# Fitting a nanobody to rice GSTU1

A phenylalanine juts from a helix of our target, and several nanobody side chains gather around its ring. The target is the C-terminal domain of the probable glutathione S-transferase GSTU1 from Oryza sativa subsp. indica. Every structure and binding effect here is a model's prediction, not an experimental finding.

Target sequence: AAYARATARFWADYVDRKLYDCGSRLWRLKGEPQAAAGREMAEILRTLEAELGDREFFGGGGGGRLGFVDVALVPFTAWFYSYERCGGFSVEEVAPRLAAWARRCGRIDSVAKHLPSPEKVYDF

Starting nanobody: QLQLVESGGGLVQAGGSMRLSCAASGSIINLAMGWHRQAPGKQRELVAAIAHGYILYDDSVKGRFTISRDNTKNTVYLQMNSLKVEDTAVYYCARLYASEDEEDYWGQGTQVTVSS

Co-folded model of the target and the binder:
């Protein structure tokens, strides 16, 4: 219980604060500060990819089911297109397993119903 | 499997400082690592965590504790300043997994005792 709460707290903060704040700077800033945020986003995605490893999802020992990190991270997949355009990198090149994970999550019916179109997110 | 060994604890007076070390048997560069503590009769709690480019502290230690790591030595550190009696606990190092089904075995930890 204490260990599970500690793990959940760290990864929740990582997604909700580190990734979110970096994405906000990518959207808001221009020039070198925006380029720096792009490099930072690439590192965040690499960190998440390394933690995902060979699993299909972050949750479960075999990685066969959605877990807490998956649920926290899925809404940000709608922003991947925007991150690429603003940051000048490719999620597929930087974090190919995470890109595949995003596609797998997008095929889950309950998730697909709630994702906004990437074009609307980008134009926002 | 990553083996983790904590060291550096001991007895210190309130207001003092102490540095803990966590030696890992392999690379930690791509991992999230954390320091936890467990006081007598209390649940284990996360004190500080570090991953590439991100650090998290419990509110009770902010400004007093600093987590860091040396990736070439595969070691995580916890610098504890302005120690209080309530910091007394066994301190443990562990990898923080995103998967809910994985965790390291907890080691013996290192005892920190802060006297008034």
């Amino acid at each position: 219980a204490a260990y599970a709460r500690a793990t959940a707290r760290f990864w929740a903060d990582y997604v909700d604060r580190k990734l979110y704040d970096c994405g906000s700077r990518l959207w808001r800033l221009k020039g070198e500060p925006q380029a720096a945020a792009g490099r930072e986003m690439a590192e965040i995605l690499r960190t998440l990819e390394a933690e995902l490893g060979d699993r299909e999802f972050f949750g479960g020992g075999g990685g066969g089911r959605l877990g807490f990190v998956d649920v926290a991270l899925v809404p940000f997949t709608a922003w991947f297109y925007s991150y690429e355009r603003c940051g000048g990198f490719s999620v597929e090149e930087v974090a190919p397993r995470l890109a595949a994970w995003a596609r797998r999550c997008g095929r889950i019916d309950s998730v697909a119903k709630h994702l906004p179109s990437p074009e609307k997110v980008y134009d926002f | 499997q990553l083996q983790l060994v904590e060291s550096g604890g001991g007895l210190v007076q309130a207001g003092g400082s102490m540095r803990l070390s966590c030696a890992a048997s392999g690379s930690i560069i791509n991992l999230a690592m954390g320091w936890h503590r467990q006081a007598p009769g209390k649940q284990r709690e996360l004190v500080a965590a570090i991953a590439h480019g991100y650090i998290l502290y419990d509110d009770s230690v902010k400004g007093r504790f600093t987590i860091s790591r040396d990736n070439t030595k595969n070691t995580v550190y916890l610098q504890m300043n302005s120690l209080k009696v309530e910091d007394t606990a066994v301190y443990y190092c562990a990898r923080l997994y995103a998967s809910e089904d994985e965790e390291d075995y907890w080691g013996q930890g290192t005892q920190v005792t802060v006297s008034s």

That phenylalanine is target Phe10. Numbering is sequential along each chain, with no antibody scheme. Each design alters the parent sequence, meaning the best one so far.

## 1. Ala98Val

Would you say Ala98Val, in CDR3, pushes affinity up or down? Neither, the prediction suggests, so alanine stays. Valine keeps alanine's packing against target Trp11, Glu51, Phe58 and Val69 and also reaches Phe68, to no evident benefit.

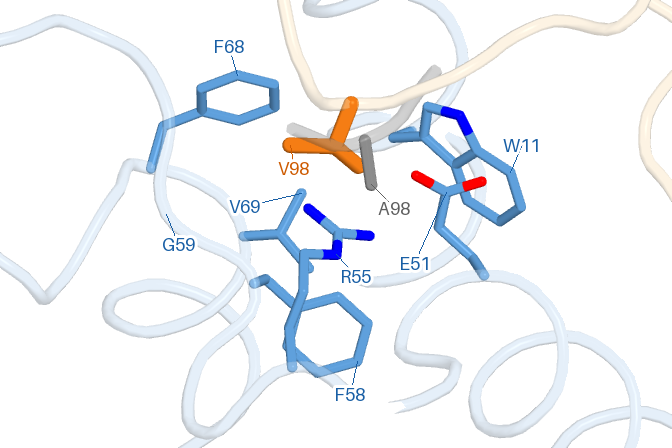
Ala98Val near target Trp11, Glu51 and Phe58, with the old side chain gray, the new one orange and target residues blue. The close-ups each come from a single predicted structure, whose polar contacts are dashed; only those that persist from model to model count as bonds in the text.

## 2. Ala98Trp

Tell me, does Ala98Trp affect binding? It seems to: predicted binding weakens. The double ring may not fit where alanine nestles, but the model cannot place this design reliably, so that remains a guess.

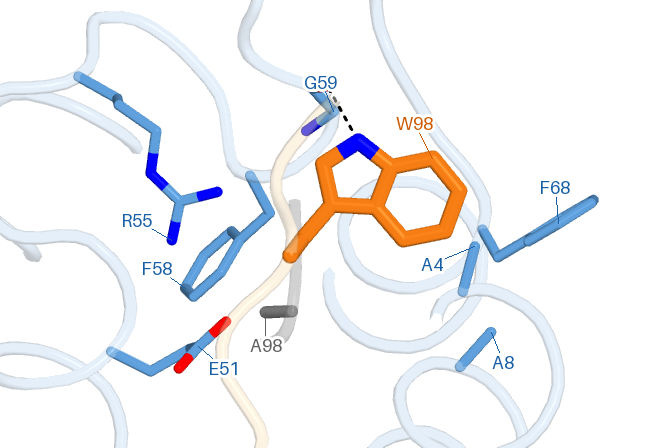
Ala98Trp with target Glu51, Arg55, Phe58 and Phe68.

## 3. Tyr54Leu

If we adopt Tyr54Leu in CDR2, is it worth keeping? No, modelled binding declines. Tyrosine lies across target Phe10, Asp13, Tyr14 and Lys18, whereas leucine misses Lys18. A broad ring probably covers this helix face better.

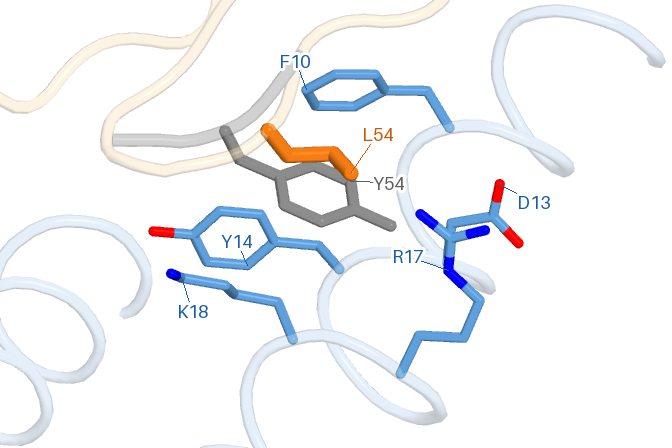
Tyr54Leu with target Phe10, Asp13, Tyr14 and Lys18.

## 4. Glu103Pro

Does Glu103Pro, in CDR3, outperform the parent sequence? Yes, it is predicted to, and we carry it forward. Both side chains rest against target Tyr3, but binder Tyr97 now makes a backbone hydrogen bond to that tyrosine, and binder Glu102 leans on it. Proline restricts the backbone and may steady a useful loop shape.

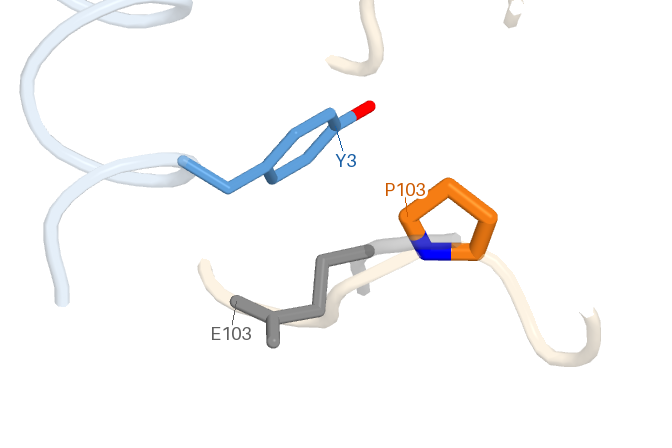
Glu103Pro beside target Tyr3.

## 5. Ile50Leu, Leu56Phe and Asp101Gly

Which way do Ile50Leu and Leu56Phe in CDR2, with Asp101Gly in CDR3, move affinity? Neither way in the model, so none is kept. Position 56 meets target Phe10 with either side chain, while 50 and 101 only graze the target before and after.

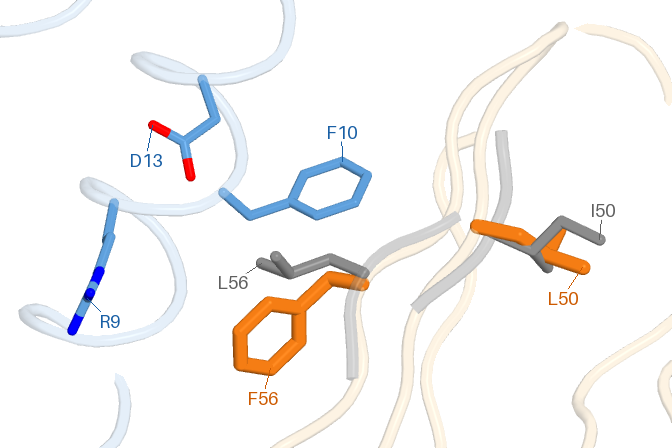
Leu56Phe and Ile50Leu with target Arg9, Phe10 and Asp13.

## 6. Ile50Phe

Does Ile50Phe make a difference? Apparently so: computed binding weakens. Either residue merely brushes target Phe10, but nearby contacts shift, with binder Ala51 leaving target Tyr14 and binder His52 trading target Glu43 for Thr47. The ring may disturb CDR2 indirectly.

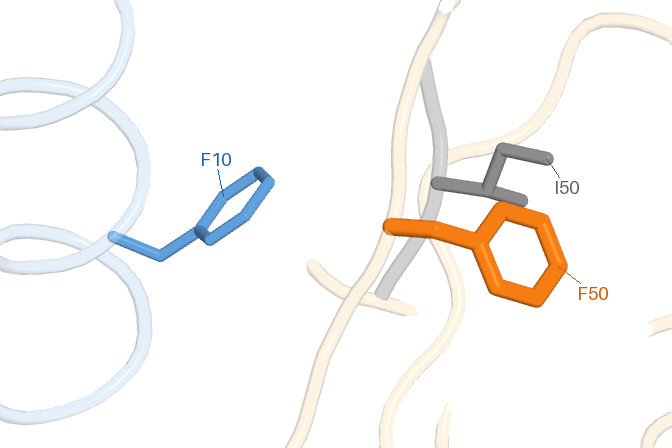
Ile50Phe near target Phe10.

## 7. Ala49Tyr, Ile50Asp and Tyr57Gln

Would you keep the CDR2 changes Ala49Tyr, Ile50Asp and Tyr57Gln? No, predicted binding falls. Position 49 still contacts target Phe10 and the other two remain peripheral, but binder Gly53 loses its backbone hydrogen bond to target Lys18. We cannot single out a culprit.

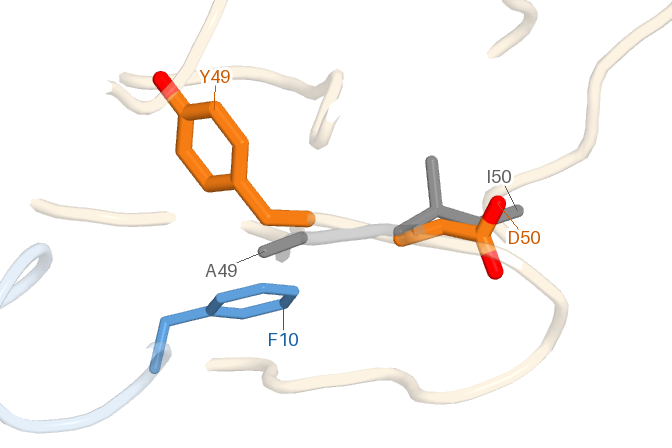
Ala49Tyr and Ile50Asp near target Phe10.

## 8. Ala98Tyr

Can Ala98Tyr beat the parent sequence? No, they are predicted to perform alike, and alanine stays. Tyrosine keeps the backbone hydrogen bond to target Glu51 but abandons alanine's packing partners for target Gly59. Size alone, then, cannot explain the tryptophan result; this ring seems to find another resting place.

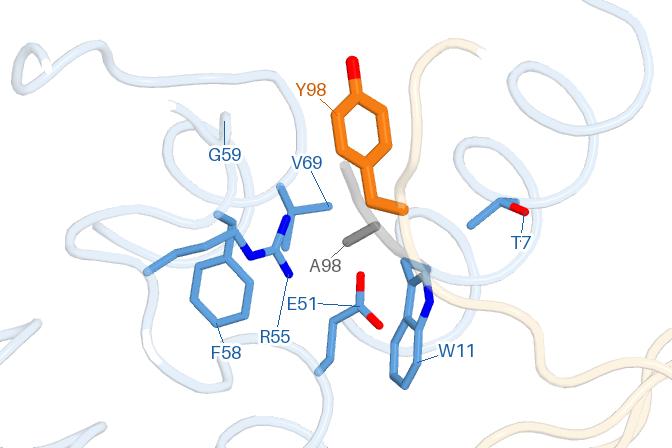
Ala98Tyr with target Trp11, Glu51, Phe58 and Gly59.

## 9. Glu102Arg

In your opinion, does the CDR3 charge reversal Glu102Arg raise or lower affinity? Neither, by the model's account, so glutamate remains. Glutamate lies against target Tyr3, while arginine finds no lasting partner, suggesting that this contact is dispensable.

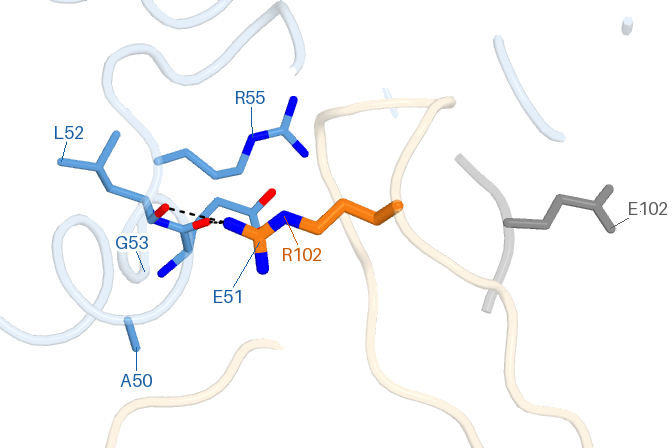
Glu102Arg near target Glu51 and Arg55, with the old binder laid onto the new pose.

## 10. Ala51Leu, Gly53Asp and Tyr54Phe

Do Ala51Leu, Gly53Asp and Tyr54Phe, all in CDR2, affect binding? They seem to: predicted binding improves, and this becomes the parent sequence.

Leucine extends alanine's contacts with target Phe10 and Tyr14 to Trp11 and Thr47. Aspartate replaces glycine's backbone hydrogen bond to target Lys18 with a salt bridge. Phenylalanine gives up tyrosine's hydrogen bond to target Asp13, but keeps its packing and adds target Arg17. Fuller nonpolar coverage and charge pairing may both help, though no one change can claim the credit.

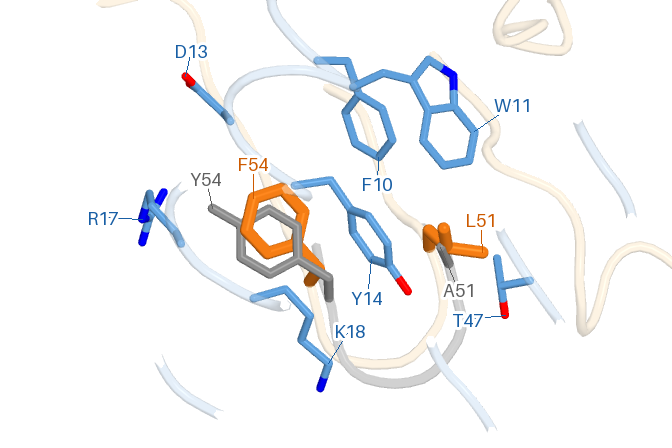
Tyr54Phe and Ala51Leu with target Phe10, Trp11, Tyr14 and Arg17.

## 11. Leu56Glu

Is Leu56Glu worth adopting? Not especially; modelled binding barely changes, and we keep leucine. Glutamate surrenders packing against target Arg9 and Phe10 for a salt bridge with target Arg17, and sits near the target's negative Asp13. Gain and cost plausibly cancel.

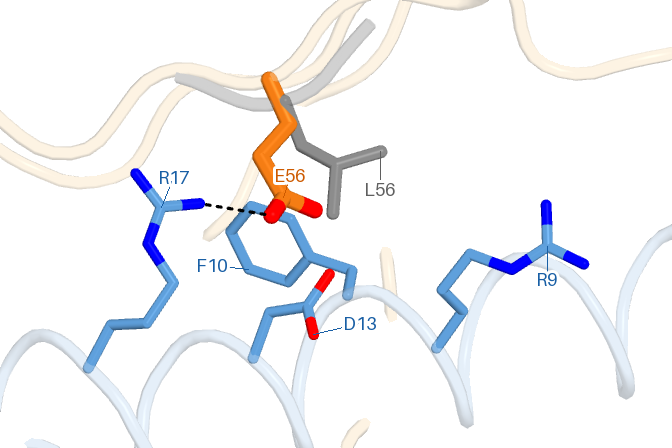
Leu56Glu with target Arg9, Phe10, Asp13 and Arg17.

## 12. Pro103Ile

Does Pro103Ile outdo the parent sequence? No, the predictions are much alike, so proline stays. Isoleucine lets go of target Tyr3, while binder Ser99 picks up target Arg55, perhaps in compensation. Proline is apparently not the only workable residue here.

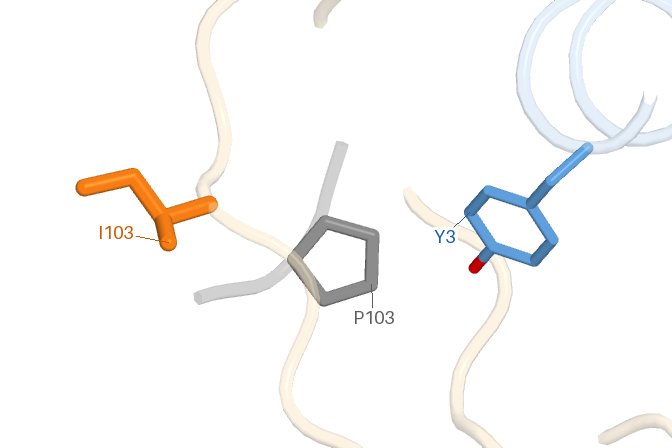
Pro103Ile near target Tyr3.

## 13. Asp104Ala

Does Asp104Ala, in CDR3, send affinity up or down? Up, the model predicts, and it joins the parent sequence. Aspartate has no stable partner, whereas alanine's methyl settles against target Tyr3 as binder Glu102 and Pro103 leave it. Binder Ser99 also gains hydrogen bonds to target Arg55 and the Glu51 backbone, so the benefit may be spread across the loop.

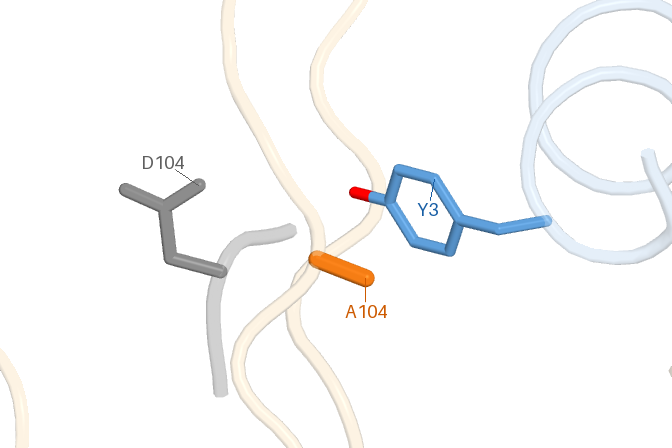
Asp104Ala beside target Tyr3, with the old binder laid onto the new pose.

## 14. Leu96Gln

Tell me, does Leu96Gln in CDR3 matter? It appears to: computed binding weakens. The backbone hydrogen bond to target Trp11 survives, but leucine's packing against target Thr7 and Phe10 is gone. A polar amide probably suits this patch poorly.

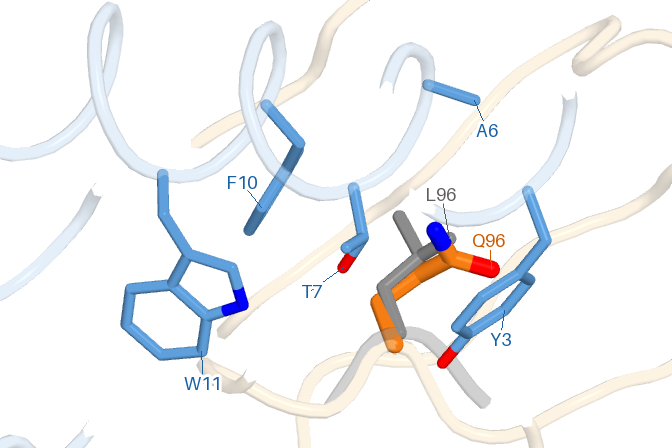
Leu96Gln with target Thr7, Phe10 and Trp11.

## 15. Ala49Trp

Would Ala49Trp earn its place? No, predicted binding drops sharply. Tryptophan touches target Phe10 as alanine does, but binder Leu56 loses that ring, binder Leu96 loses target Thr7, and binder Gln43 loses its hydrogen bond to target Arg5. The extra bulk may wedge the surfaces apart.

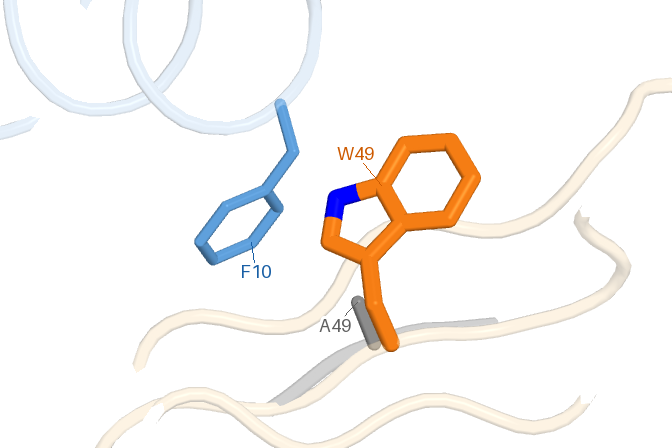
Ala49Trp beside target Phe10.

## 16. Leu96Tyr, Ser99Tyr and Glu100Ile

Does a CDR3 with Leu96Tyr, Ser99Tyr and Glu100Ile outperform the parent sequence? No, it is predicted to do far worse. Position 96 trades target Phe10 for Tyr3, and position 99 keeps target Arg55 but loses the Glu51 backbone. Isoleucine at 100 holds nothing steadily, where glutamate pairs with target Arg65 and hydrogen-bonds to the backbones of Phe58 and Phe68. Any of these losses could contribute.

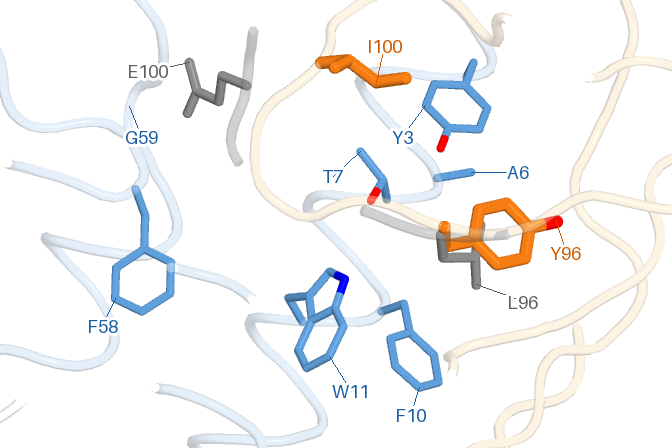
Leu96Tyr and Glu100Ile with target Tyr3, Phe10, Trp11 and Phe58.

## 17. Leu96Tyr

Which way does Leu96Tyr alone push affinity? Down, in the model, though less than the triple change. Like glutamine, tyrosine keeps the backbone bond to target Trp11 but loses Thr7 and Phe10, and reaching target Tyr3 seems not to compensate. The changes at 99 and 100 presumably account for the triple's further decline.

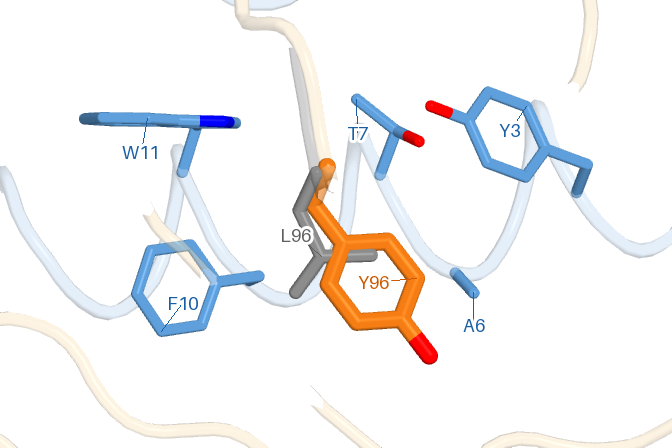
Leu96Tyr with target Tyr3, Thr7, Phe10 and Trp11.

## 18. Arg95Lys, Leu96Ile and Glu100Asp

Do Arg95Lys, Leu96Ile and Glu100Asp in CDR3 affect binding? They seem to: predicted binding weakens greatly. Lysine preserves the salt bridge to target Glu51, and isoleucine preserves leucine's contacts. Aspartate, a carbon shorter than glutamate, only skims the target loop around Arg65. Lost reach is a plausible cause, but this design does not isolate it.

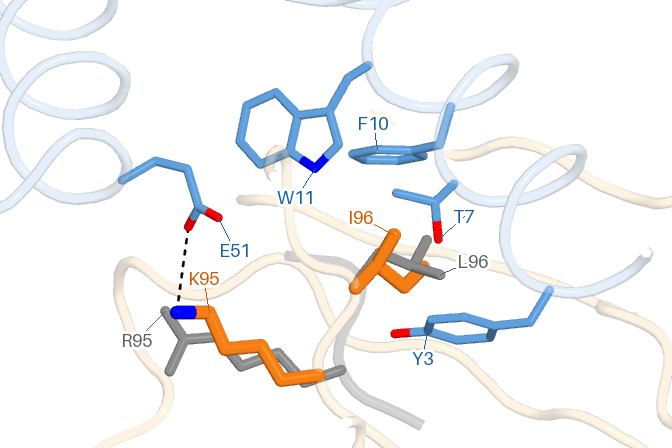
Leu96Ile and Arg95Lys with target Tyr3, Phe10, Trp11 and Glu51.

## What this target wants

The best design carries Ala51Leu, Gly53Asp, Tyr54Phe, Glu103Pro and Asp104Ala. It is predicted to bind far better than the start, with a confidently modelled interface.

Its sequence: QLQLVESGGGLVQAGGSMRLSCAASGSIINLAMGWHRQAPGKQRELVAAILHDFILYDDSVKGRFTISRDNTKNTVYLQMNSLKVEDTAVYYCARLYASEDEPAYWGQGTQVTVSS

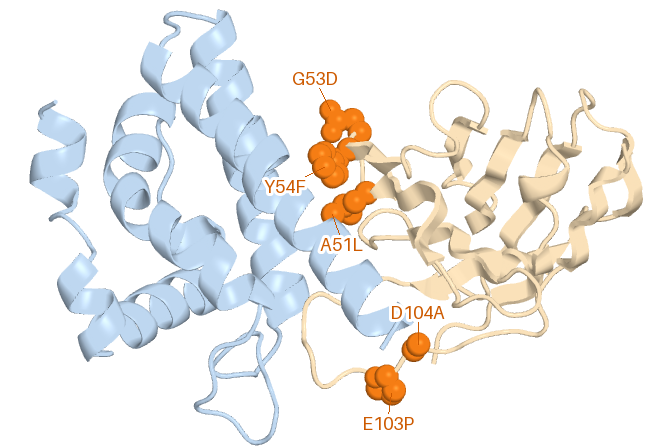
The whole final complex, target pale blue and binder pale orange, with side chains that differ from the start as orange spheres.

Around target Phe10, the predictions favor a close nonpolar fit: a small residue at binder position 49, an aromatic ring at 54 and leucine at 96. Leucine at 51 and an aspartate at 53 facing target Lys18 are favored as a set with binder Phe54.

In CDR3, they favor alanine at 104 against target Tyr3, and proline or isoleucine at 103. The best design also pairs binder Arg95 with target Glu51, and binder Glu100 with target Arg65, though neither is tested alone. Binder positions 56, 98 and 102 allow some variety.

The predictions argue against tryptophan at binder 49 or 98, phenylalanine at 50, leucine at 54, glutamine or tyrosine at 96 and, more tentatively, shortening or removing the acid at 100.